# Reviewing an antibody interface with a Ruminococcus protein

An isoleucine near the end of a helix sits at the middle of this site, with side chains from both antibody chains gathered around it. It belongs to the target, a transposon-transfer assisting family protein from Ruminococcus, of which this sequence may be a single domain.

Target: MKDFTVEELNFLCILRDIDRKDTINNIVEATPYIADDDVRKIGERLLVTLETMTDAEYNDISFDETFEE

Starting antibody Fv: VH: EVQLVQSGAEVKKPGESLKISCKGSGYSFSSRPIGWVRQMPGKGLEWMGIILSAMPLKRYSPSFQGQVTISADKSITTAYLQWSSLKASDTAMYYCARADHLYRATALGLWGQGTLVTVSS VL: DIVMTQTPLSSPVTLGQPASISCRSSQSLVKSSGISFLSWLQQRPGQPPRLLIYEASKRASGVPDRFSGSGAGTDFTLKISRVEAEDVGVYYCMQNLNFPITFGGGTKVEIK

Folding the sequences together gives this model.
């Protein structure tokens, strides 16, 4: 299971879709409108992660787990 | 007290612009998303979109993409829903609601009182 | 989009008697954690919606224990064990597994 940072989970929570391909497309479509460099870099890191994972791994991502620091 | 307080009812004509507000208080506003929900007269609930002001990031329902603008000003803990040109079919009650937690399987647990928008010739 | 189907559309009930509302989703709302992304909302006449049940079966703060939720996967039920006058209103199921967030069409509970 891929471990996500708090910032990555926050980003995904807004742009997620049921399947991995659509989530990737949502992030690609949003990126031109993200003015903040740090936020845009979160999206770019997520694209790499999502492109390299399987669909089964994507479907196992839990947005309902507590992220502890 | 934790609450969402919406701006007052609006009576507008087709073609006019409108921006309604939803002010959150009693919690860390930028840490939780605010969603907008439409209820046309006598009808059910329709999710319009959501904003997380901390980043900011926003997402629209496909049915409302390009029809409205969702925005927020975290310095005054306020979210907005905006039309550039109202139509009679925009007549509805509009609710803001807070998503309880980005990482949790929780529903919209905190709702504003609603803003009635009436658009008529 | 995940389609949420509620039955019945209207549930007239005698005071003190039970009511049961069904909600079916077009796809599973349960994640590998076992958590169901299903909520129930109550909308009393002239009021905003109010969260009653989250995660299919957990009561929100301040919700009386006569309200209970059950179900998993695609088939969910809200029960009111003894309907009171204040329970009149429209009840919606809602999924928040994926965007867009979608609602059932609503079930009107009324006293006959």
């Amino acid at each position: 299971m891929k471990d996500f940072t708090v910032e990555e989970l926050n980003f995904l929570c807004i742009l997620r879709d049921i399947d991995r391909k659509d989530t990737i497309n949502n992030i690609v479509e949003a990126t031109p409108y993200i003015a903040d460099d740090d936020v845009r870099k979160i999206g770019e890191r997520l694209l790499v992660t999502l492109e390299t994972m399987t669909d089964a791994e994507y479907n196992d991502i839990s947005f309902d787990e507590t992220f502890e620091e | 007290e934790v609450q969402l307080v919406q701006s007052g009812a609006e009576v507008k004509k087709p073609g006019e612009s409108l921006k309604i507000s939803c002010k959150g208080s009693g919690y860390s506003f930028s840490s939780r998303p605010i969603g907008w929900v439409r209820q046309m007269p006598g009808k059910g609930l329709e999710w319009m979109g959501i904003i997380l002001s901390a980043m900011p990031l926003k997402r629209y329902s496909p049915s409302f993409q390009g029809q409205v603008t969702i925005s927020a000003d975290k310095s005054i803990t306020t979210a907005y829903l905006q039309w550039s040109s109202l139509k009679a079919s925009d007549t509805a009650m509009y609710y803001c609601a807070r998503a309880d937690h980005l990482y949790r399987a929780t529903a919209l647990g905190l709702w504003g009182q609603g803003t009635l928008v009436t658009v008529s010739s | 989009d995940i389609v949420m189907t509620q039955t019945p559309l209207s549930s007239p009930v005698t005071l003190g008697q039970p009511a049961s509302i069904s909600c079916r989703s077009s796809q599973s709302l349960v994640k590998s954690s076992g958590i169901s992304f299903l909520s129930w909302l109550q909308q009393r006449p002239g009021q905003p919606p109010r969260l009653l049940i989250y995660e299919a079966s957990k009561r929100a703060s301040g919700v009386p224990d006569r309200f209970s939720g059950s179900g998993a996967g695609t088939d969910f039920t809200l029960k009111i064990s003894r309907v009171e006058a204040e329970d009149v209103g429209v009840y919606y199921c809602m999924q928040n597994l994926n965007f867009p967030i979608t609602f059932g069409g609503g079930t009107k509970v009324e006293i006959k």

All structures and binding outcomes here are predictions drawn from a modelled interface, and none is measured. Binder residues carry H: for the heavy chain or L: for the light chain, while target residues have no prefix. Numbering runs sequentially along each chain.

In the starting design, H:P33, H:I50, H:L52, H:L57 and L:F99 surround that isoleucine, I14. H:M55 lies against E7, N10, F11 and V39. H:R59 hydrogen-bonds to the backbone from I14 to R16 and forms a salt bridge with D17. CDR-L3 follows the loop from R16 to I18, and CDR-H3 reaches N10, C13 and F63.

## CDR-H2 and CDR-H3 around the helix

Per the model, binding after H:L52A + H:M55L + H:L102R moves neither up nor down from the start. The alanine still reaches N10 and I14, and the leucine keeps the methionine's partners except V39. The arginine leaves N10 and C13 and only grazes F63 to E65. The pose shifts, costing H:R59 its salt bridge and some backbone bonds, though new contacts such as a bond from the H:S30 backbone to N10 may compensate. The edits are not kept.

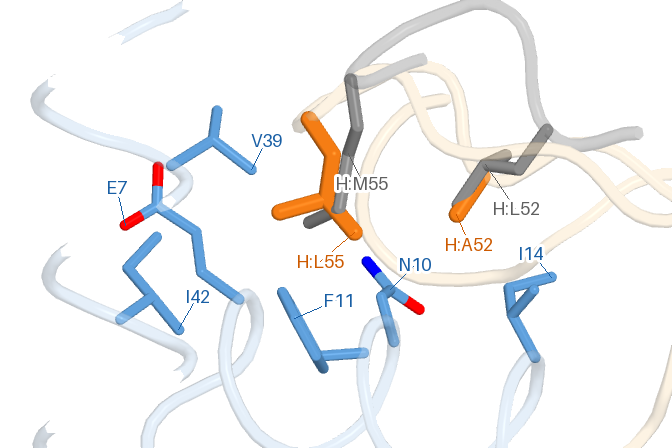
H:M55L and H:L52A are shown with N10, F11, I14 and V39, with old side chains gray, new ones orange and target residues blue. Throughout, dashed lines are the polar contacts of just the one model drawn; only those that persist from model to model count as bonds in the text.

With H:Y103I in place, the target is predicted to be engaged about as well as before. Isoleucine keeps the contact with F63 and adds C13, while H:L102 loses N10. The aromatic ring thus seems dispensable, but the starting design stays.

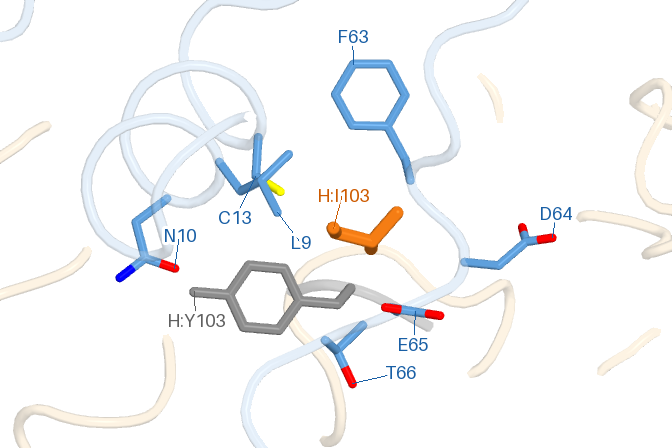
H:Y103I is shown with N10, C13 and F63 to T66.

The computed outcome of H:M55V + H:R104H + L:L97D is a loss of binding, and the edits are dropped. Previously the methionine reached F11 and V39, the arginine brushed D64 and T66, and the L:L97 backbone bonded to R16. The edited binder cannot be placed reliably, so its contacts offer no explanation and no single edit can be blamed.

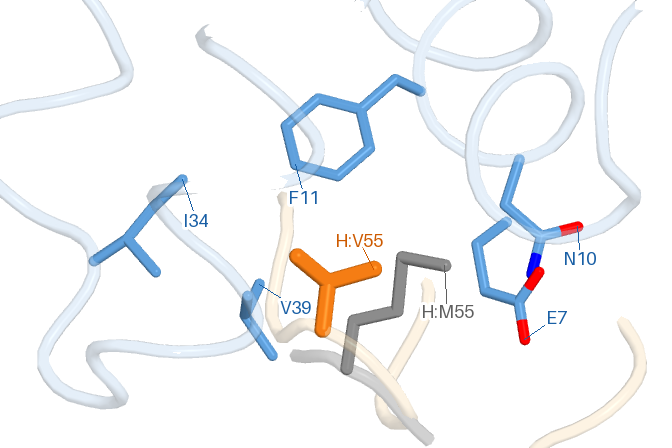
H:M55V is shown with E7, N10, F11, I34 and V39.

In CDR-H3, H:Y103R strengthens predicted binding and gives the best design so far. The tyrosine rested against F63, whereas the arginine has no settled partner, so direct contacts do not explain the gain. Since isoleucine made no difference here, attraction between the new positive charge and this acidic target is a plausible cause.

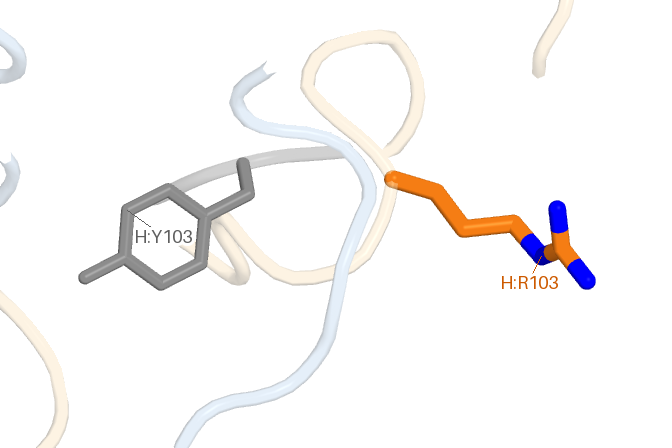
H:Y103R is shown with the old binder laid onto the new pose and no target residue close enough to draw.

## The charged edges of the site

Per the model, H:K58S + H:H101R + L:N96D probably enhances recognition of the target, and all three are carried forward. The serine skims I14 as the lysine did, H:R101 gives up a faint contact with F63, and L:D96 loses the backbone bond to R16. Elsewhere H:M55 loses N10, and H:R104 gains a salt bridge with D64. That bridge suggests an indirect benefit, which cannot be assigned to one edit.

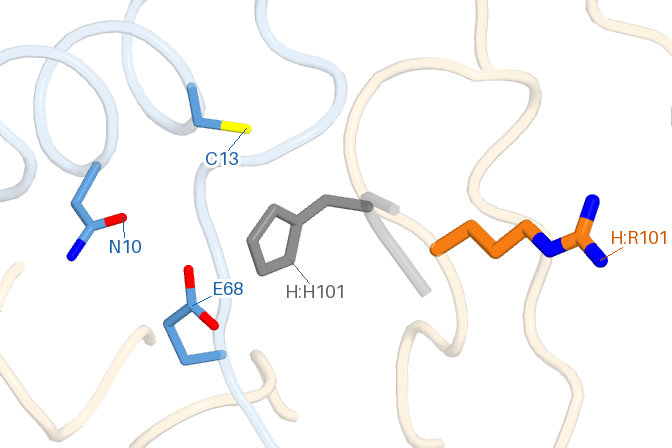
H:H101R is shown with N10, C13 and E68.

After H:R59L + H:L102F + H:R104N, modelled binding falls far below the best design so far, which stands. Leucine cannot donate the side-chain hydrogen bonds that H:R59 made to the I14 and R16 backbone. The phenylalanine loses C13, and the asparagine loses the D64 salt bridge. The pose shifts, and L:N98 no longer bonds to D17. Losing several polar anchors together may explain the size of the drop.

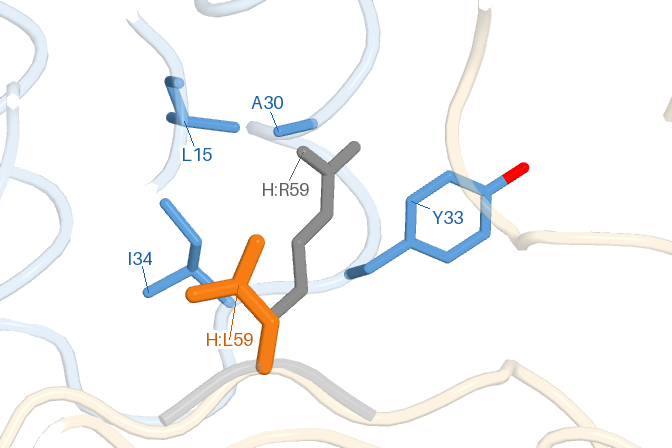
H:R59L is shown with L15, A30, Y33 and I34, with the old binder laid onto the new pose.

With L:S33K in CDR-L1, the target is predicted to be engaged better, and the edit is kept. Neither serine nor lysine holds a lasting contact, and H:R103 comes away from F63. The contacts leave the gain unexplained, although longer-range attraction to the acidic target would fit.

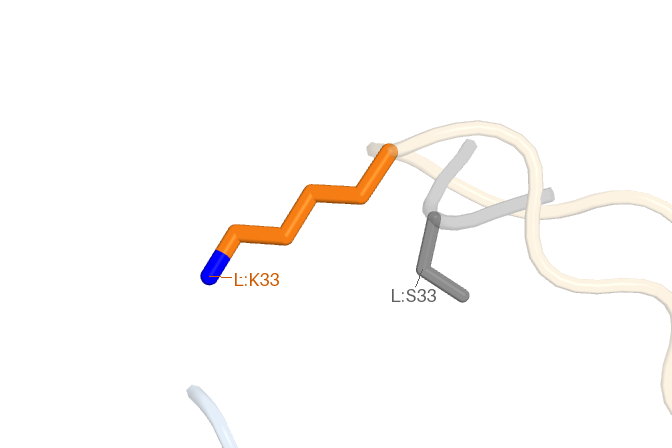
L:S33K is shown with no target residue close enough to draw.

The predicted outcome of H:M55H + H:R59I + H:R103N is a large loss of binding, so the set is discarded. It replaces the methionine against F11 and V39, the arginine bonded to the target backbone, and an arginine that by now touches L9 and pairs with E65. No dependable pose emerges to compare. Both large losses so far involve replacing H:R59, which implicates it without isolating it.

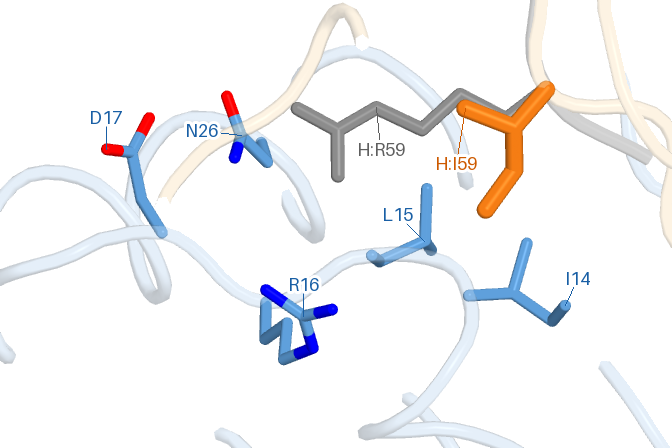
H:R59I is shown with I14 to D17 and N26, with the variant laid onto the earlier design's pose.

## CDR-L3 and CDR-H2 at the helix end

In CDR-L3, L:F99Y leaves predicted binding about as it is and is not adopted here. The ring still lies against I14 and R16, and the added hydroxyl allows a hydrogen bond to the C13 backbone. H:R59 also gains a bond to the L15 backbone. These bonds may do little more than repay the cost of shedding water.

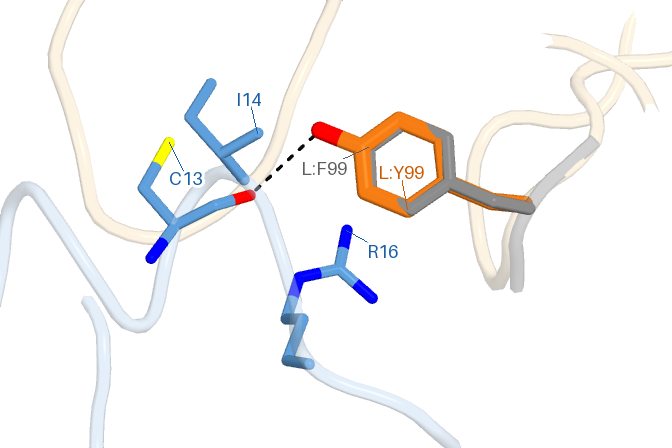
L:F99Y is shown with C13, I14 and R16.

Per the model, H:S58L + L:N98R + L:F99V probably impairs recognition, and it is set aside. H:L58 only skims I14, like the serine. L:R98 trades a hydrogen bond to D17 and contact with I18 for salt bridges to D17 and D22, while the small valine loses the ring's hold on I14 and R16. H:P33 picks up I14, but the new contacts apparently fail to replace the close fit of CDR-L3.

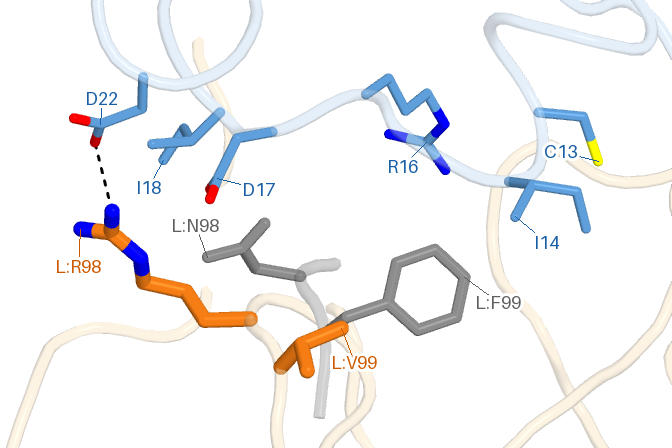
L:N98R and L:F99V are shown with I14, R16, D17, I18 and D22.

Modelled binding after H:I50L moves neither up nor down, so the isoleucine stays. Leucine turns a glancing contact with I14 into a fuller one, which suggests that extra nonpolar contact from this position has little to offer.

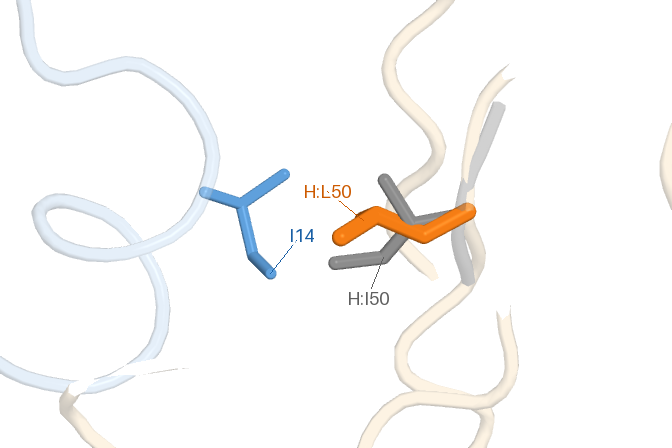
H:I50L is shown with I14.

With H:M55L + L:F99Y + L:I101F in place, the target is predicted to be engaged better, and this becomes the best design so far. H:L55 keeps V39 and exchanges F11 for N10. L:Y99 bonds to the C13 backbone and stays against R16 but leaves I14, while L:F101 newly grazes R16. H:R59 regains its L15 backbone bond and D17 salt bridge, and H:R103 bonds to N10. The richer polar network may account for the gain. The tyrosine alone was neutral, so the benefit presumably needs at least one of the other edits.

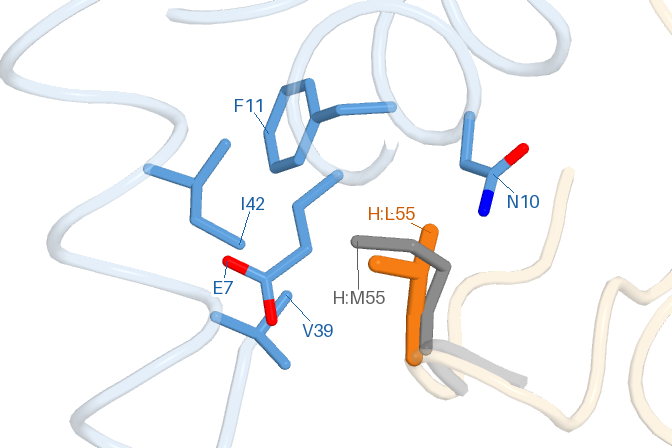
H:M55L is shown with E7, N10, F11, V39 and I42.

## CDR-H1 and the far end of CDR-H3

The computed outcome of H:S31N is no real change in binding, and the edit is not kept. Neither small polar side chain has a persistent partner on the target, as suits a peripheral position.

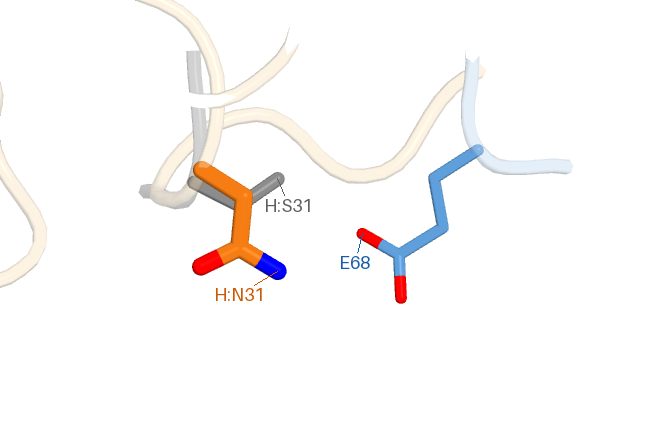
H:S31N is shown with E68.

Spanning both loops, H:S28G + H:R104Y + H:T106L weakens predicted binding and is dropped. H:R104 lay against R16 and F63 and bonded to R16 through its backbone, despite their like charges. The tyrosine retains only a faint touch on F63. From positions previously out of contact, the glycine brushes E69 and the leucine meets C13. The L:D96 backbone gains a bond to R16, but H:R103 loses both L9 and N10, suggesting a less well seated CDR-H3.

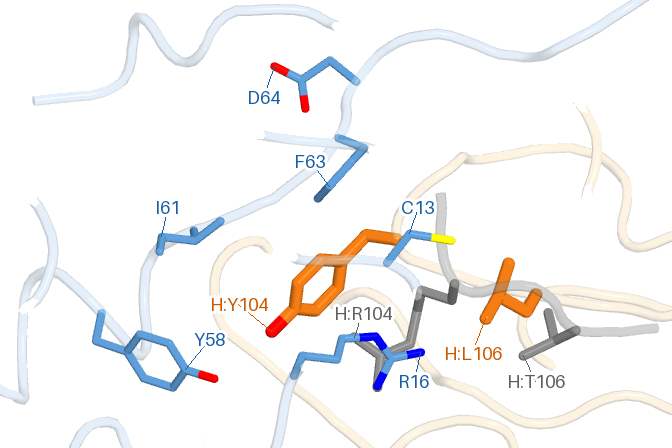
H:R104Y and H:T106L are shown with C13, R16, F63 and D64.

Per the model, H:T106L alone probably impairs recognition too, so the threonine stays. Neither residue holds a stable target contact here, yet H:R103 again loses its bond to N10, this time settling against D64. The larger, nonpolar side chain may disturb the loop's shape, and could account for some of the preceding loss.

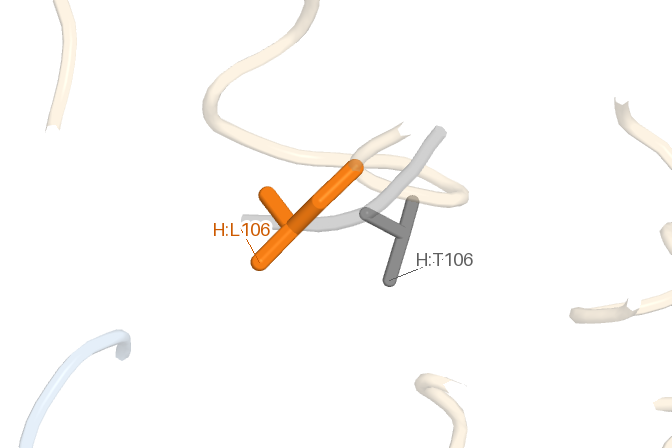
H:T106L is shown with no target residue close enough to draw.

After H:P33I, modelled binding stays level with the best design so far, and the proline is retained. Isoleucine reaches I14, which the proline no longer steadily touches, and H:R103 gains C13. Losing the H:R59 salt bridge to D17 and the H:R104 backbone bond to R16 may cancel those gains.

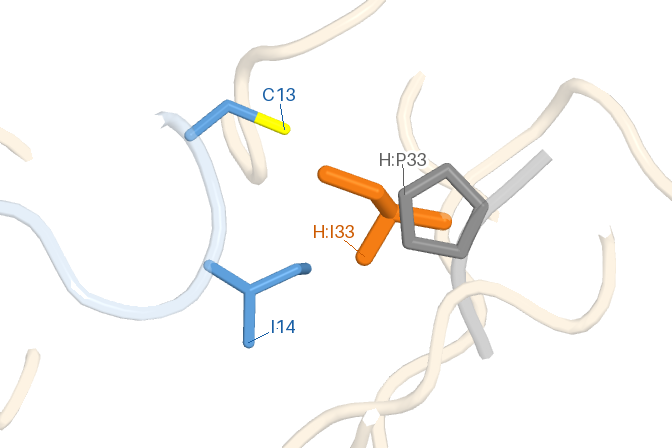
H:P33I is shown with C13 and I14.

## The whole interface

The best design overall carries H:M55L + H:K58S + H:H101R + H:Y103R + L:S33K + L:N96D + L:F99Y + L:I101F. It is predicted to bind far better than the start, with moderate confidence in the modelled interface.

Final design: VH: EVQLVQSGAEVKKPGESLKISCKGSGYSFSSRPIGWVRQMPGKGLEWMGIILSALPLSRYSPSFQGQVTISADKSITTAYLQWSSLKASDTAMYYCARADRLRRATALGLWGQGTLVTVSS VL: DIVMTQTPLSSPVTLGQPASISCRSSQSLVKSKGISFLSWLQQRPGQPPRLLIYEASKRASGVPDRFSGSGAGTDFTLKISRVEAEDVGVYYCMQDLNYPFTFGGGTKVEIK

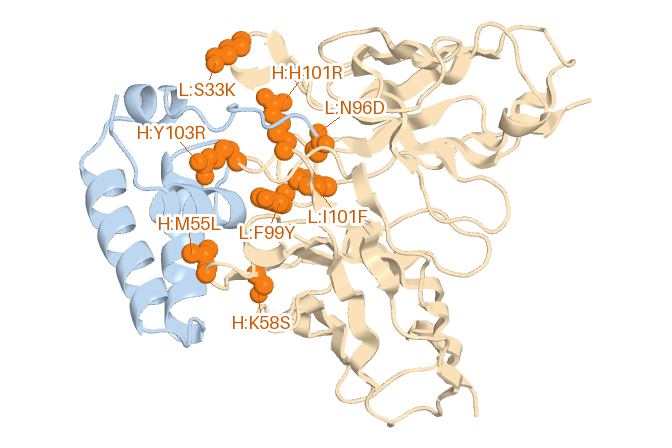
The whole final complex is shown with the target pale blue, the binder pale orange and side chains that differ from the start as orange spheres.

The predictions favor a nonpolar CDR-H2 face, with H:L52, H:L55 and H:L57 together covering N10, F11, I14, L15, I34 and V39. Beside it they favor hydrogen-bond donors for the helix end and the following loop: H:R59 for the I14 to R16 backbone and D17, and L:N98 for D17. The L:L97 backbone bonds to R16, and L:99 appears best with an aromatic ring against that same residue.

In CDR-H3, the favored arrangement has H:R103 reaching L9, N10 and F63, and H:R104 lying along R16 and F63. Positive side chains at H:103 and L:33 each improve predicted binding on their own, but placement seems to matter, since combinations with arginine at H:102 or L:98 bring no gain.

The predictions argue against leucine at H:106 and show no reward for extra contact with I14 from H:33 or H:50. They also disfavor replacing H:R59 or H:R104, or shrinking the ring at L:99, although these cautions rest on designs with several edits at once.